# Substitutions in a minibinder against a UspA family nucleotide-binding protein

The target is a nucleotide-binding protein of the UspA family.

Target sequence: MTVLVAVADDEVSAGVVDVASKLGSCLDEELYVVHLTENEYANADERQVRDDLREQFEGKDVAFEVAIEHINRSGLRTSAAVGRQLADLADDVSINHVVIGHRSKSWLGKFTEGHTALVVADGVEVPVTVVPEDLDRSVL

Starting binder sequence: EEIEIKVPPEKFLEFVTLFLKLQRKKKRRARVIFRLESKDKKVIFEVIGKGKKPTEKELEEILKLVQ

Modelled complex:
């Protein structure tokens, strides 16, 4: 079983990293970190983004893998497209939990609007944890 | 419809972990959102269920175990 971590940027908030890493460790599960992006990276840029994401999770007591996925809207609103793609990933990997961050500058920036959290939760059929970007990590 | 259970911020990870482990034992799928809010340096936890959601009694029992 695996915890899916969906990120909208090549820099992940420390709160998201801490919550996801501690949940994976406590559940004895790996993390599958997926950067969902609308960017088209050149191969060298893609490798750098992947390496940067790996660095943010290194040193945590949890196994992880990193992937980059392009958002395929296919005429959907971004939240619906993300939900569908996360559901597809959850079918391909035995996902039992999804962790996502709240970000003001990305496709997750308006997560509390338009029932985005509910759309993602319905799509993946597993619990979803939403971590605010400004989480006070001392409470963890 | 939503069920809101407030969890002490320092107990969030323990609560979610225990909830998930219990769902695996029961082989149940639950559609819930655990929302962390960092308002005034407090974390507010919200469990939102739809369909086969956990009961308020179940969530209260888990909360007692982590306190």
């Amino acid at each position: 079983m695996t915890v899916l971590v969906a990120v909208a940027d090549d820099e992940v908030s420390a709160g998201v990293v801490d919550v996801a890493s501690k949940l994976g460790s406590c559940l004895d599960e790996e993390l599958y970190v997926v950067h969902l992006t609308e960017n088209e990276y050149a191969n060298a840029d893609e490798r750098q983004v992947r390496d940067d994401l790996r660095e943010q999770f290194e040193g945590k007591d949890v196994a992880f893998e990193v992937a980059i996925e392009h958002i395929n809207r296919s005429g959907l609103r971004t939240s619906a497209a993300v939900g569908r793609q996360l559901a597809d990933l959850a079918d391909d990997v035995s996902i039992n939990h999804v962790v996502i961050g709240h970000r003001s500058k990305s496709w997750l920036g308006k997560f509390t609007e338009g029932h985005t959290a509910l759309v993602v939760a319905d799509g993946v059929e597993v619990p979803v944890t939403v971590v605010p970007e400004d989480l006070d990590r001392s409470v963890l | 419809e939503e069920i809101e259970i407030k969890v002490p911020p320092e107990k969030f990870l323990e609560f979610v972990t225990l909830f998930l482990k219990l769902q695996r034992k029961k082989k149940r799928r639950a559609r819930v959102i655990f929302r962390l809010e960092s308002k005034d340096k407090k974390v507010i936890f919200e469990v939102i269920g739809k369909g086969k959601k956990p009961t308020e009694k179940e969530l209260e029992e888990i909360l007692k175990l982590v306190q």

All structures and binding changes here are computational predictions, not measurements.

## V16L, F34G, S38Y and K50T

The V16L/F34G/S38Y/K50T mutant should bind the target far less avidly than the starting design. Binder F34 originally lies against target H97, P127 and T129, while its backbone pairs with target V128 and V130. The variant cannot be placed reliably, but glycine removes the ring and may destabilize this pairing strand.

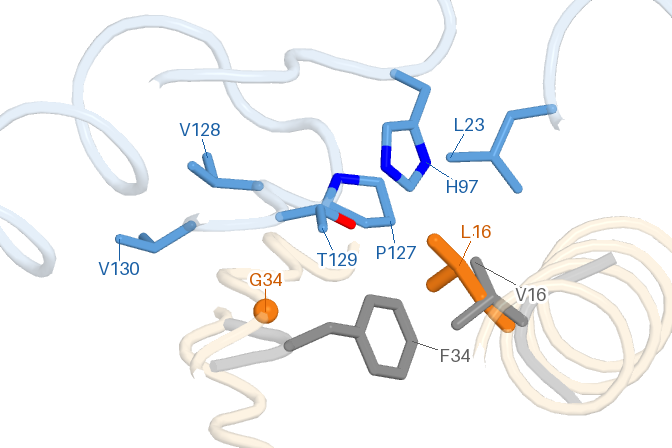
F34G and V16L overlaid on the earlier pose, with old side chains gray, new ones orange and target residues, including L23, H97 and T129, blue. Dashes in these pictures mark polar contacts in a single prediction; the text follows the consensus of the predictions, so the two can differ.

## A30G, R31W, I33V and L36K

Following A30G, R31W, I33V and L36K, predicted binding is reduced. In the running best, R31 forms salt bridges with target D122 and E125, and L36 meets target L135. The new arrangement is uncertain, though tryptophan cannot supply that charge and lysine seems a poor partner for leucine.

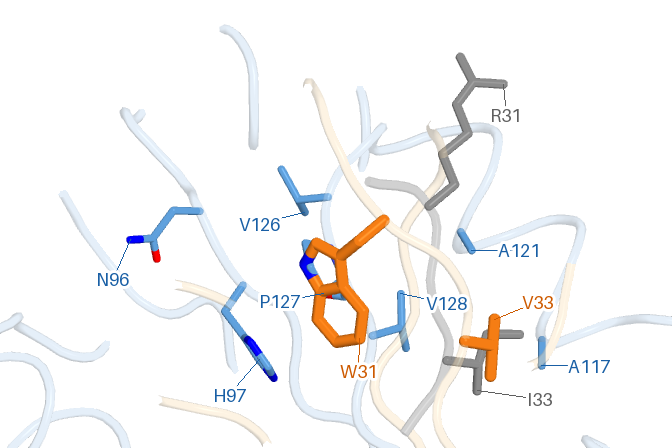
R31W and I33V overlaid on the earlier pose, near target A117, A121 and V126.

## E10Q, F19P, R31K and I33V

After E10Q, F19P, R31K and I33V, the binder is expected to hold the target more loosely than the running best does. Binder F19 only grazes target P127 beforehand. No dependable complex emerges, but proline lacks a backbone amide hydrogen and could disrupt the binder's first helix.

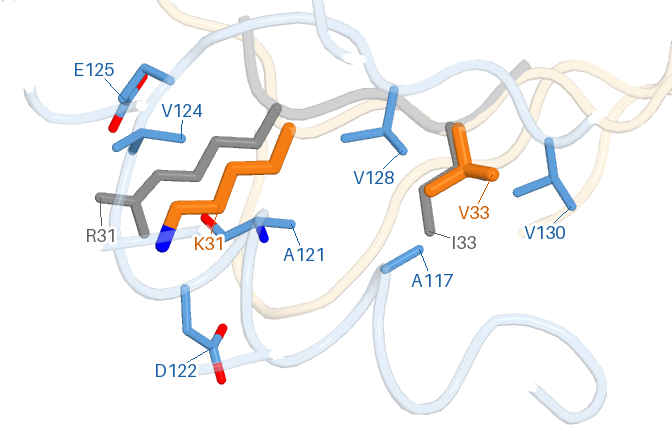
R31K and I33V beside target A121, D122 and E125.

## I5L, T17V, R31K and I62V

The I5L/T17V/R31K/I62V mutant should bind about as well as the running best, which is kept. Binder V17 preserves threonine's contacts with target C26 and L27, suggesting that the hydroxyl is dispensable. Binder K31 loses arginine's salt bridges, a cost that is either small or offset by the other substitutions.

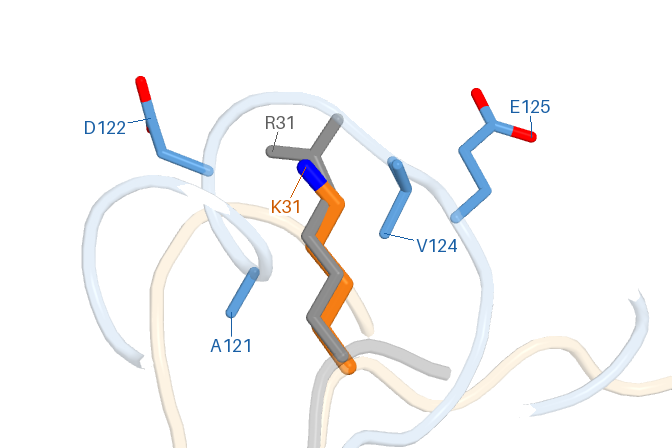
R31K near target D122 and E125.

## T17Q, F19I, V32F and I33W

With T17Q, F19I, V32F and I33W, computed binding is reduced. Binder V32 and I33 normally sit in the pairing strand, V32 against target P127 and I33 against target A117, L118 and A121. Aromatic rings may be too bulky here, although there is no trustworthy placement to check.

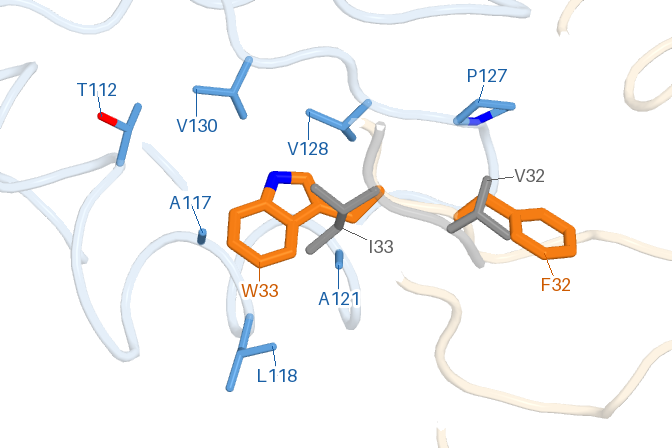
I33W and V32F among target A117, L118, A121 and P127.

## F19Y, L20F, F34L and R35E

After F19Y, L20F, F34L and R35E, the binder should hold on far more loosely than the running best does. Binder L20 and F34 converge on target H97 and P127 from helix and strand. Reshaping both may spoil their shared fit, but the variant's contacts are unresolved.

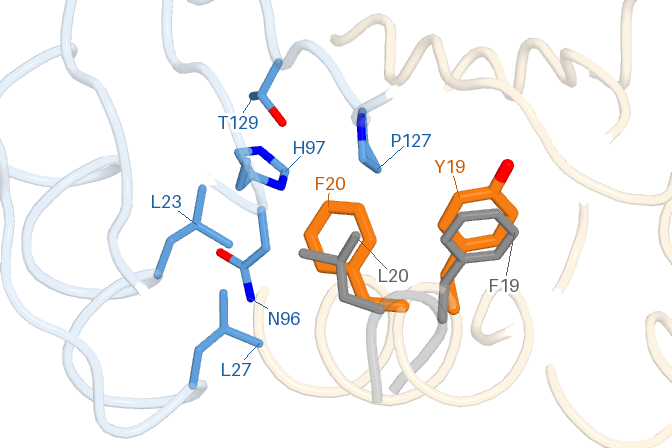
L20F and F19Y near target L27, H97 and P127.

## F12D, R24G, R35K and K50R

The F12D/R24G/R35K/K50R mutant should bind much less avidly than the running best. Binder F12 had rested on target T129, and binder R24 had formed a salt bridge with target E29. The new geometry is unclear; plausible costs are a partly buried aspartate, the missing bridge and a helix loosened by glycine.

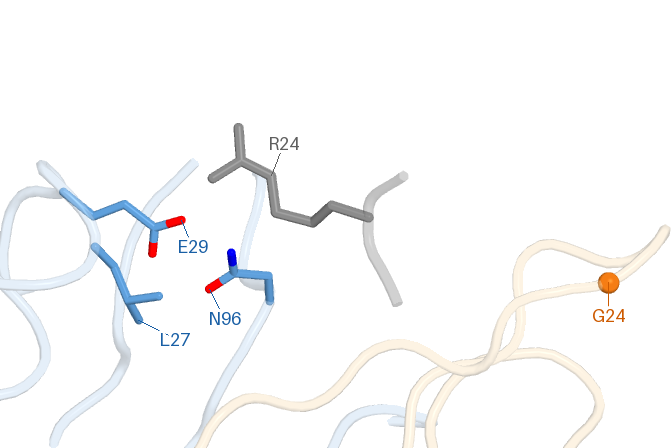
R24G overlaid on the earlier pose, near target L27, E29 and N96.

## P9H, L13N, V16S and K50I

Following P9H, L13N, V16S and K50I, predicted binding is sharply reduced. In the running best, L13 nestles among target V19, K22, L23 and L140, and binder V16 also meets target L23. Polar replacements probably cover this largely hydrophobic patch poorly, though the variant has no reliable binding mode.

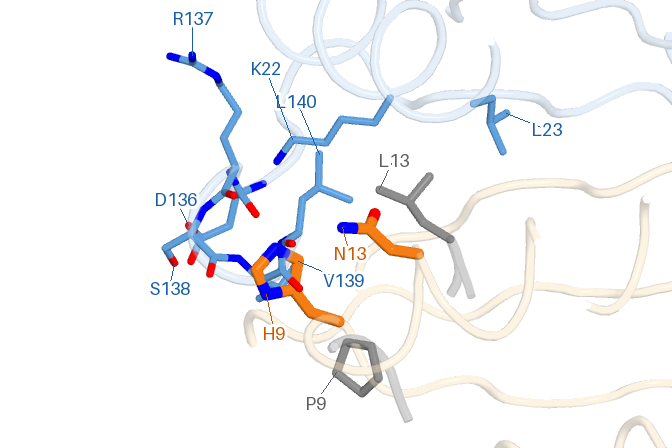
L13N and P9H overlaid on the earlier pose, near target K22, L23 and V139.

## V16R, R29A, I33S and E37I

After V16R, R29A, I33S and E37I, the binder's predicted grip is far looser than that of the running best. Its position is uncertain, so only the old contacts offer clues. Arginine puts charge where binder V16 met target L23, alanine forfeits a salt bridge to target E125, and serine offers little to target L118.

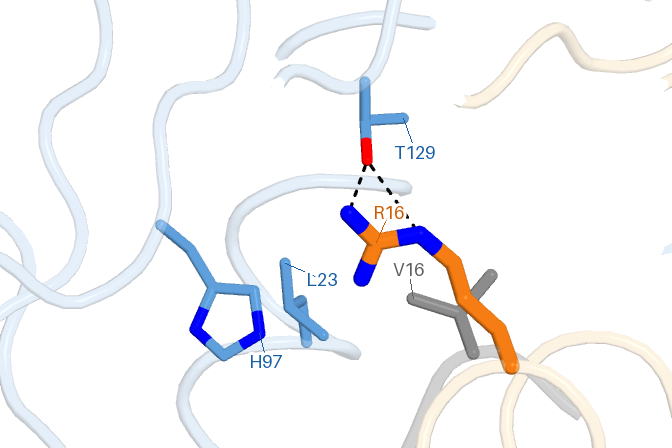
V16R beside target L23, H97 and T129.

## F12Q, A30P, R31K and E37P

The F12Q/A30P/R31K/E37P mutant should bind far more avidly than the starting design, and it becomes the running best. Binder E37 had no lasting contact, whereas P37 lies against target D136 and V139 and makes a backbone hydrogen bond with D136. Binder K31 keeps a salt bridge to target E125, while binder Q12 gives up phenylalanine's contact with target T129.

Elsewhere, binder L36 gains target V19, and binder K21 hydrogen-bonds to the backbone of target C26. The prolines may hold their loops in shapes suited to binding, and removing glutamate may ease repulsion near target D136, but no substitution can be credited alone.

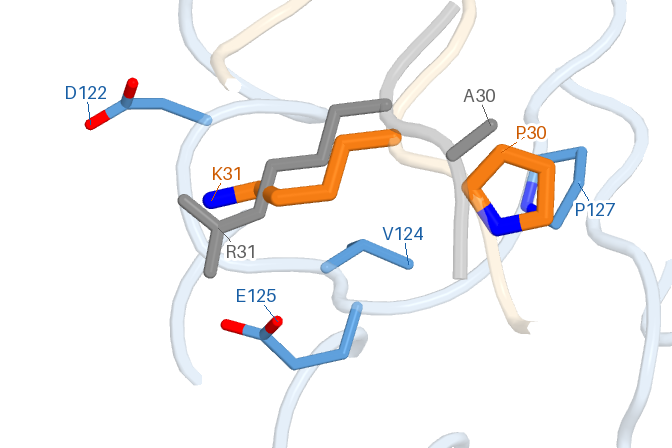
R31K and A30P near target D122, E125 and P127.

## E10R, K21R, K31G and K39L

Following E10R, K21R, K31G and K39L, modelled binding is greatly reduced. Binder G31 trades the salt bridge to target E125 for a backbone hydrogen bond with target A121. Binder L39 loses lysine's backbone bond to target D134, and binder P37 loses its bond to target D136. These acidic sites seem to suit the lysines better.

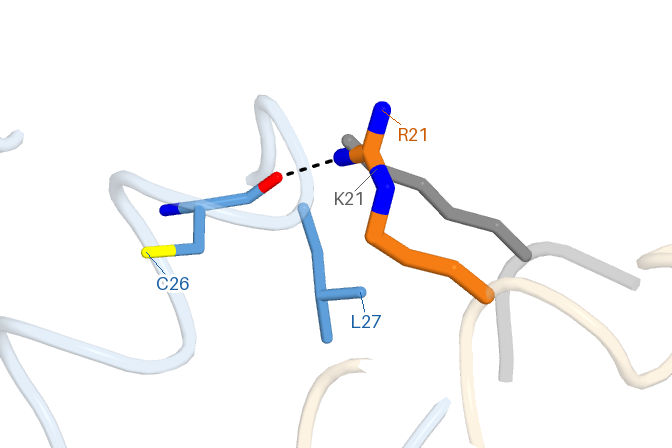
K21R beside target C26 and L27.

## K21G, L36V, K39A and K41R

After K21G, L36V, K39A and K41R, the binder should hold on much more loosely than the running best does. Binder V36 keeps its backbone bond to target V130 but lacks leucine's reach to target V19, T129 and L135. Binder G21, A39 and R41 all disengage, so the cost is probably spread across helix and loop.

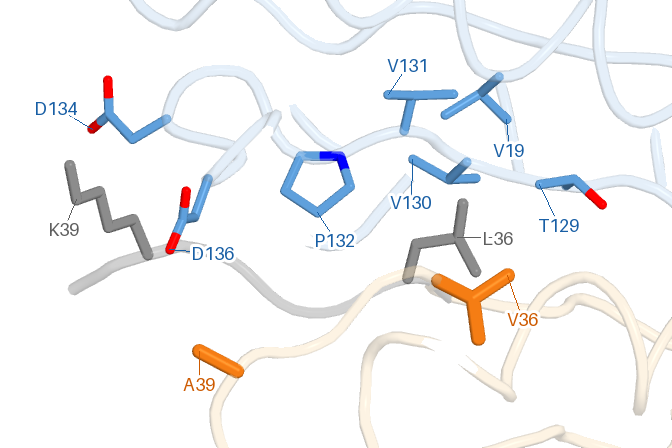
L36V and K39A near target V19, T129, V130 and D134.

## T17I, Q23M, R35V and I62V

The T17I/Q23M/R35V/I62V mutant should bind more avidly than the running best, and all four substitutions are carried forward. Binder T17 met target C26 and L27; I17 meets target L23 and C26, plausibly a better hydrophobic match. Binder R24 also gains a hydrogen bond to the backbone of target L27. Binder V35 only skims the target, and binder M23 and V62 make no persistent contact, though any of them could help indirectly.

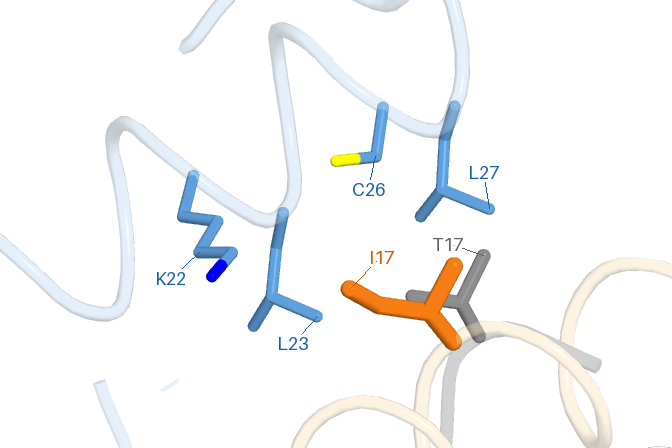
T17I among target K22, L23, C26 and L27.

## K31H, K39R, K42G and K50I

With K31H, K39R, K42G and K50I, predicted binding is reduced. Binder K31, K39 and K50 had formed salt bridges with target E125, D134 and D122, respectively, and these disappear. Binder H31 finds hydrogen bonds to the backbones of target A121 and V124, which apparently do not make up for the lost charge pairing.

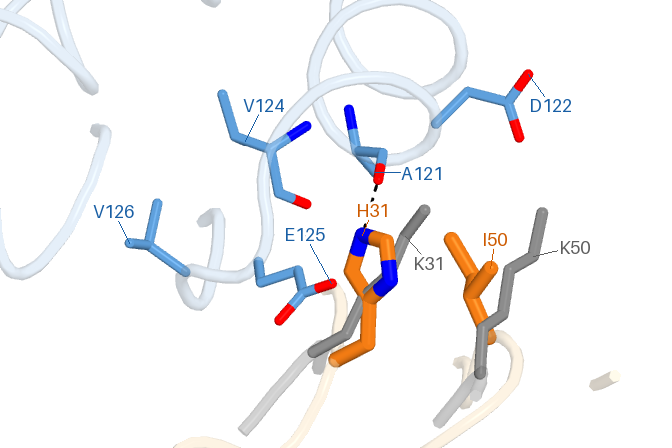
K31H and K50I near target A121, D122, V124 and E125.

## R29A, I33V, F34I and V35E

After R29A, I33V, F34I and V35E, the binder is expected to hold on more loosely than the running best does. Binder A29 loses arginine's hydrogen bond to the backbone of target I95, and binder V33 shifts from target A121 toward A117. Binder I34 still pairs with target V128 and V130, suggesting that side-chain fit matters even when the strand stays paired.

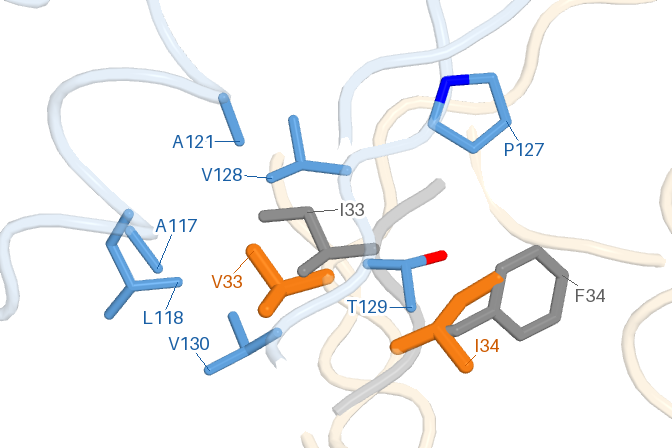
I33V and F34I beside target A117, L118, V128 and V130.

## P9M, L13W, V32I and K42Y

The P9M/L13W/V32I/K42Y mutant should bind far less avidly than the running best. Binder W13 retains target K22 and L23 and reaches target V19 and L140, but binder K21 and R24 lose their hydrogen bonds to the target backbone. The large ring may displace the helix, though the contacts do not establish this.

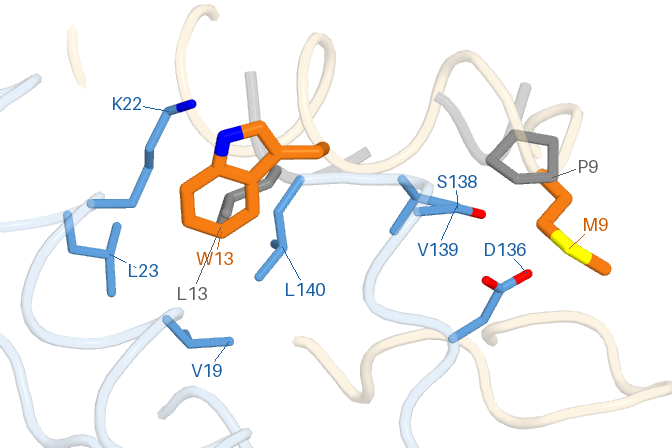
L13W and P9M near target V19, K22, L23 and V139.

## P30A, V35H, P37E and P54V

Following P30A, V35H, P37E and P54V, computed binding is strongly reduced. Restoring glutamate at binder position 37 removes the backbone bond to target D136 and the contact with target V139. Binder A30 brushes the same residues as proline did, which points to position 37 as the likelier cause without isolating it.

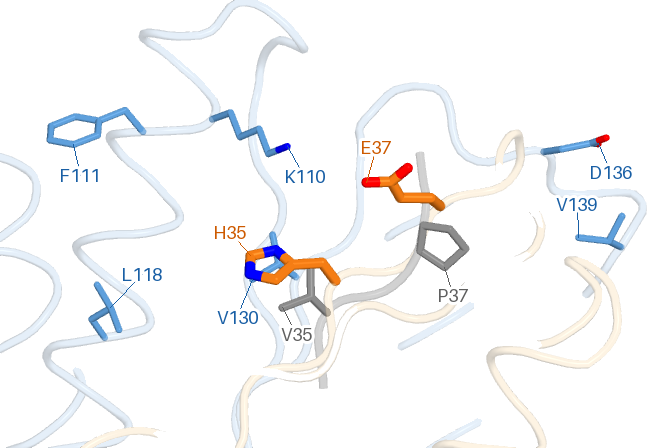
P37E and V35H near target V130, D136 and V139.

## R24A, R29L, P37K and S38R

After R24A, R29L, P37K and S38R, the binder should grip the target more loosely than the running best does. Binder A24 releases target L27 and E29, and binder K37 lacks proline's contacts with target D136 and V139. A new salt bridge from binder R38 to target D134 appears insufficient compensation.

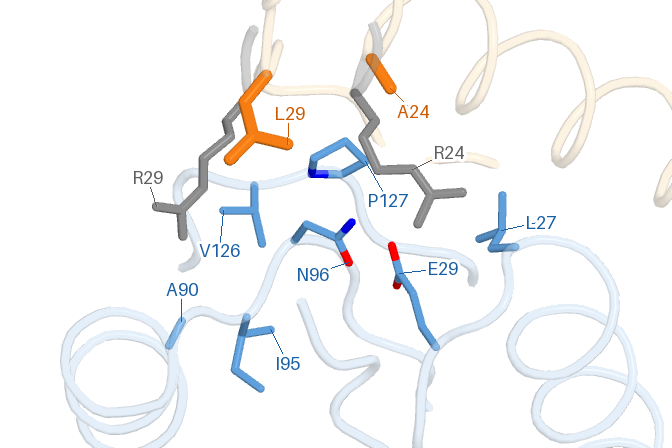
R29L and R24A near target L27, E29, N96 and V126.

## P9W, P37V, K39Q and V43I

The P9W/P37V/K39Q/V43I mutant should bind much less avidly than the running best. Binder W9 takes over contact with target D136 and V139, but without the backbone bond that binder P37 supplied. Binder Q39 lets go of target D134, and binder I43 of target F111, suggesting a broadly loosened loop.

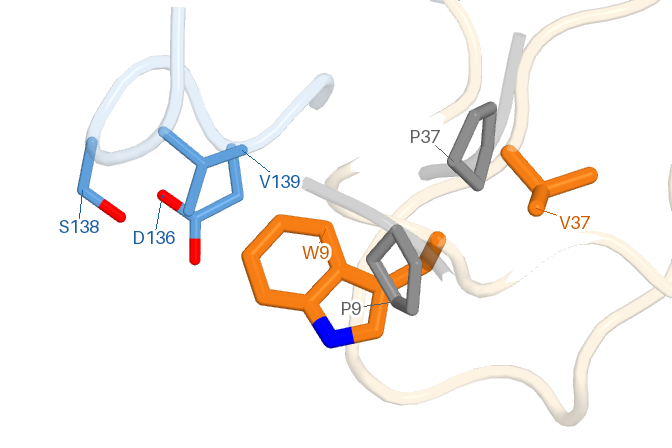
P37V and P9W beside target D136, S138 and V139.

## The final design: F12Q, T17I, Q23M, A30P, R31K, R35V, E37P and I62V

The best design overall combines the two retained sets of substitutions and is predicted to bind far more tightly than the start.

Final binder sequence: EEIEIKVPPEKQLEFVILFLKLMRKKKRRPKVIFVLPSKDKKVIFEVIGKGKKPTEKELEEVLKLVQ

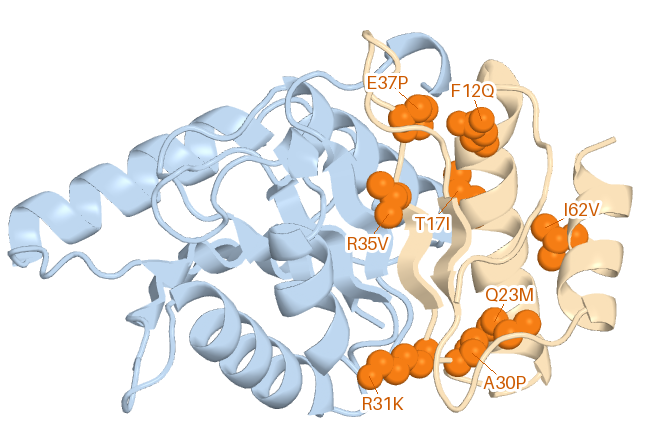
The final complex, with the target pale blue, the binder pale orange and side chains that differ from the start as orange spheres.

## What this target wants from a binder

Because substitutions came in groups, preferences at single positions are inferences. The predictions favor a binder helix that lays aliphatic L13, I17 and L20 across target L23, C26 and L27, with binder K21 and R24 adding polar contacts at the edge. They also favor a strand, binder V32, I33 and F34, paired with the backbone of target V128 and V130, followed by a leucine at binder position 36 that reaches target V19 and L135.

In the binder's loops, the favored choices are proline at 37 against target D136 and V139, and lysines at 31, 39, 41 and 50 facing target E125, D134, D136 and D122, respectively.

The predictions argue against polar residues at binder positions 13 and 16, bulky rings at 13, 20, 32 and 33, glycine or proline within the contacting helix, and smaller side chains at 33, 34 or 36. They also discourage replacing binder P37 or stripping charge from the loops, even when the exchange creates a new contact elsewhere.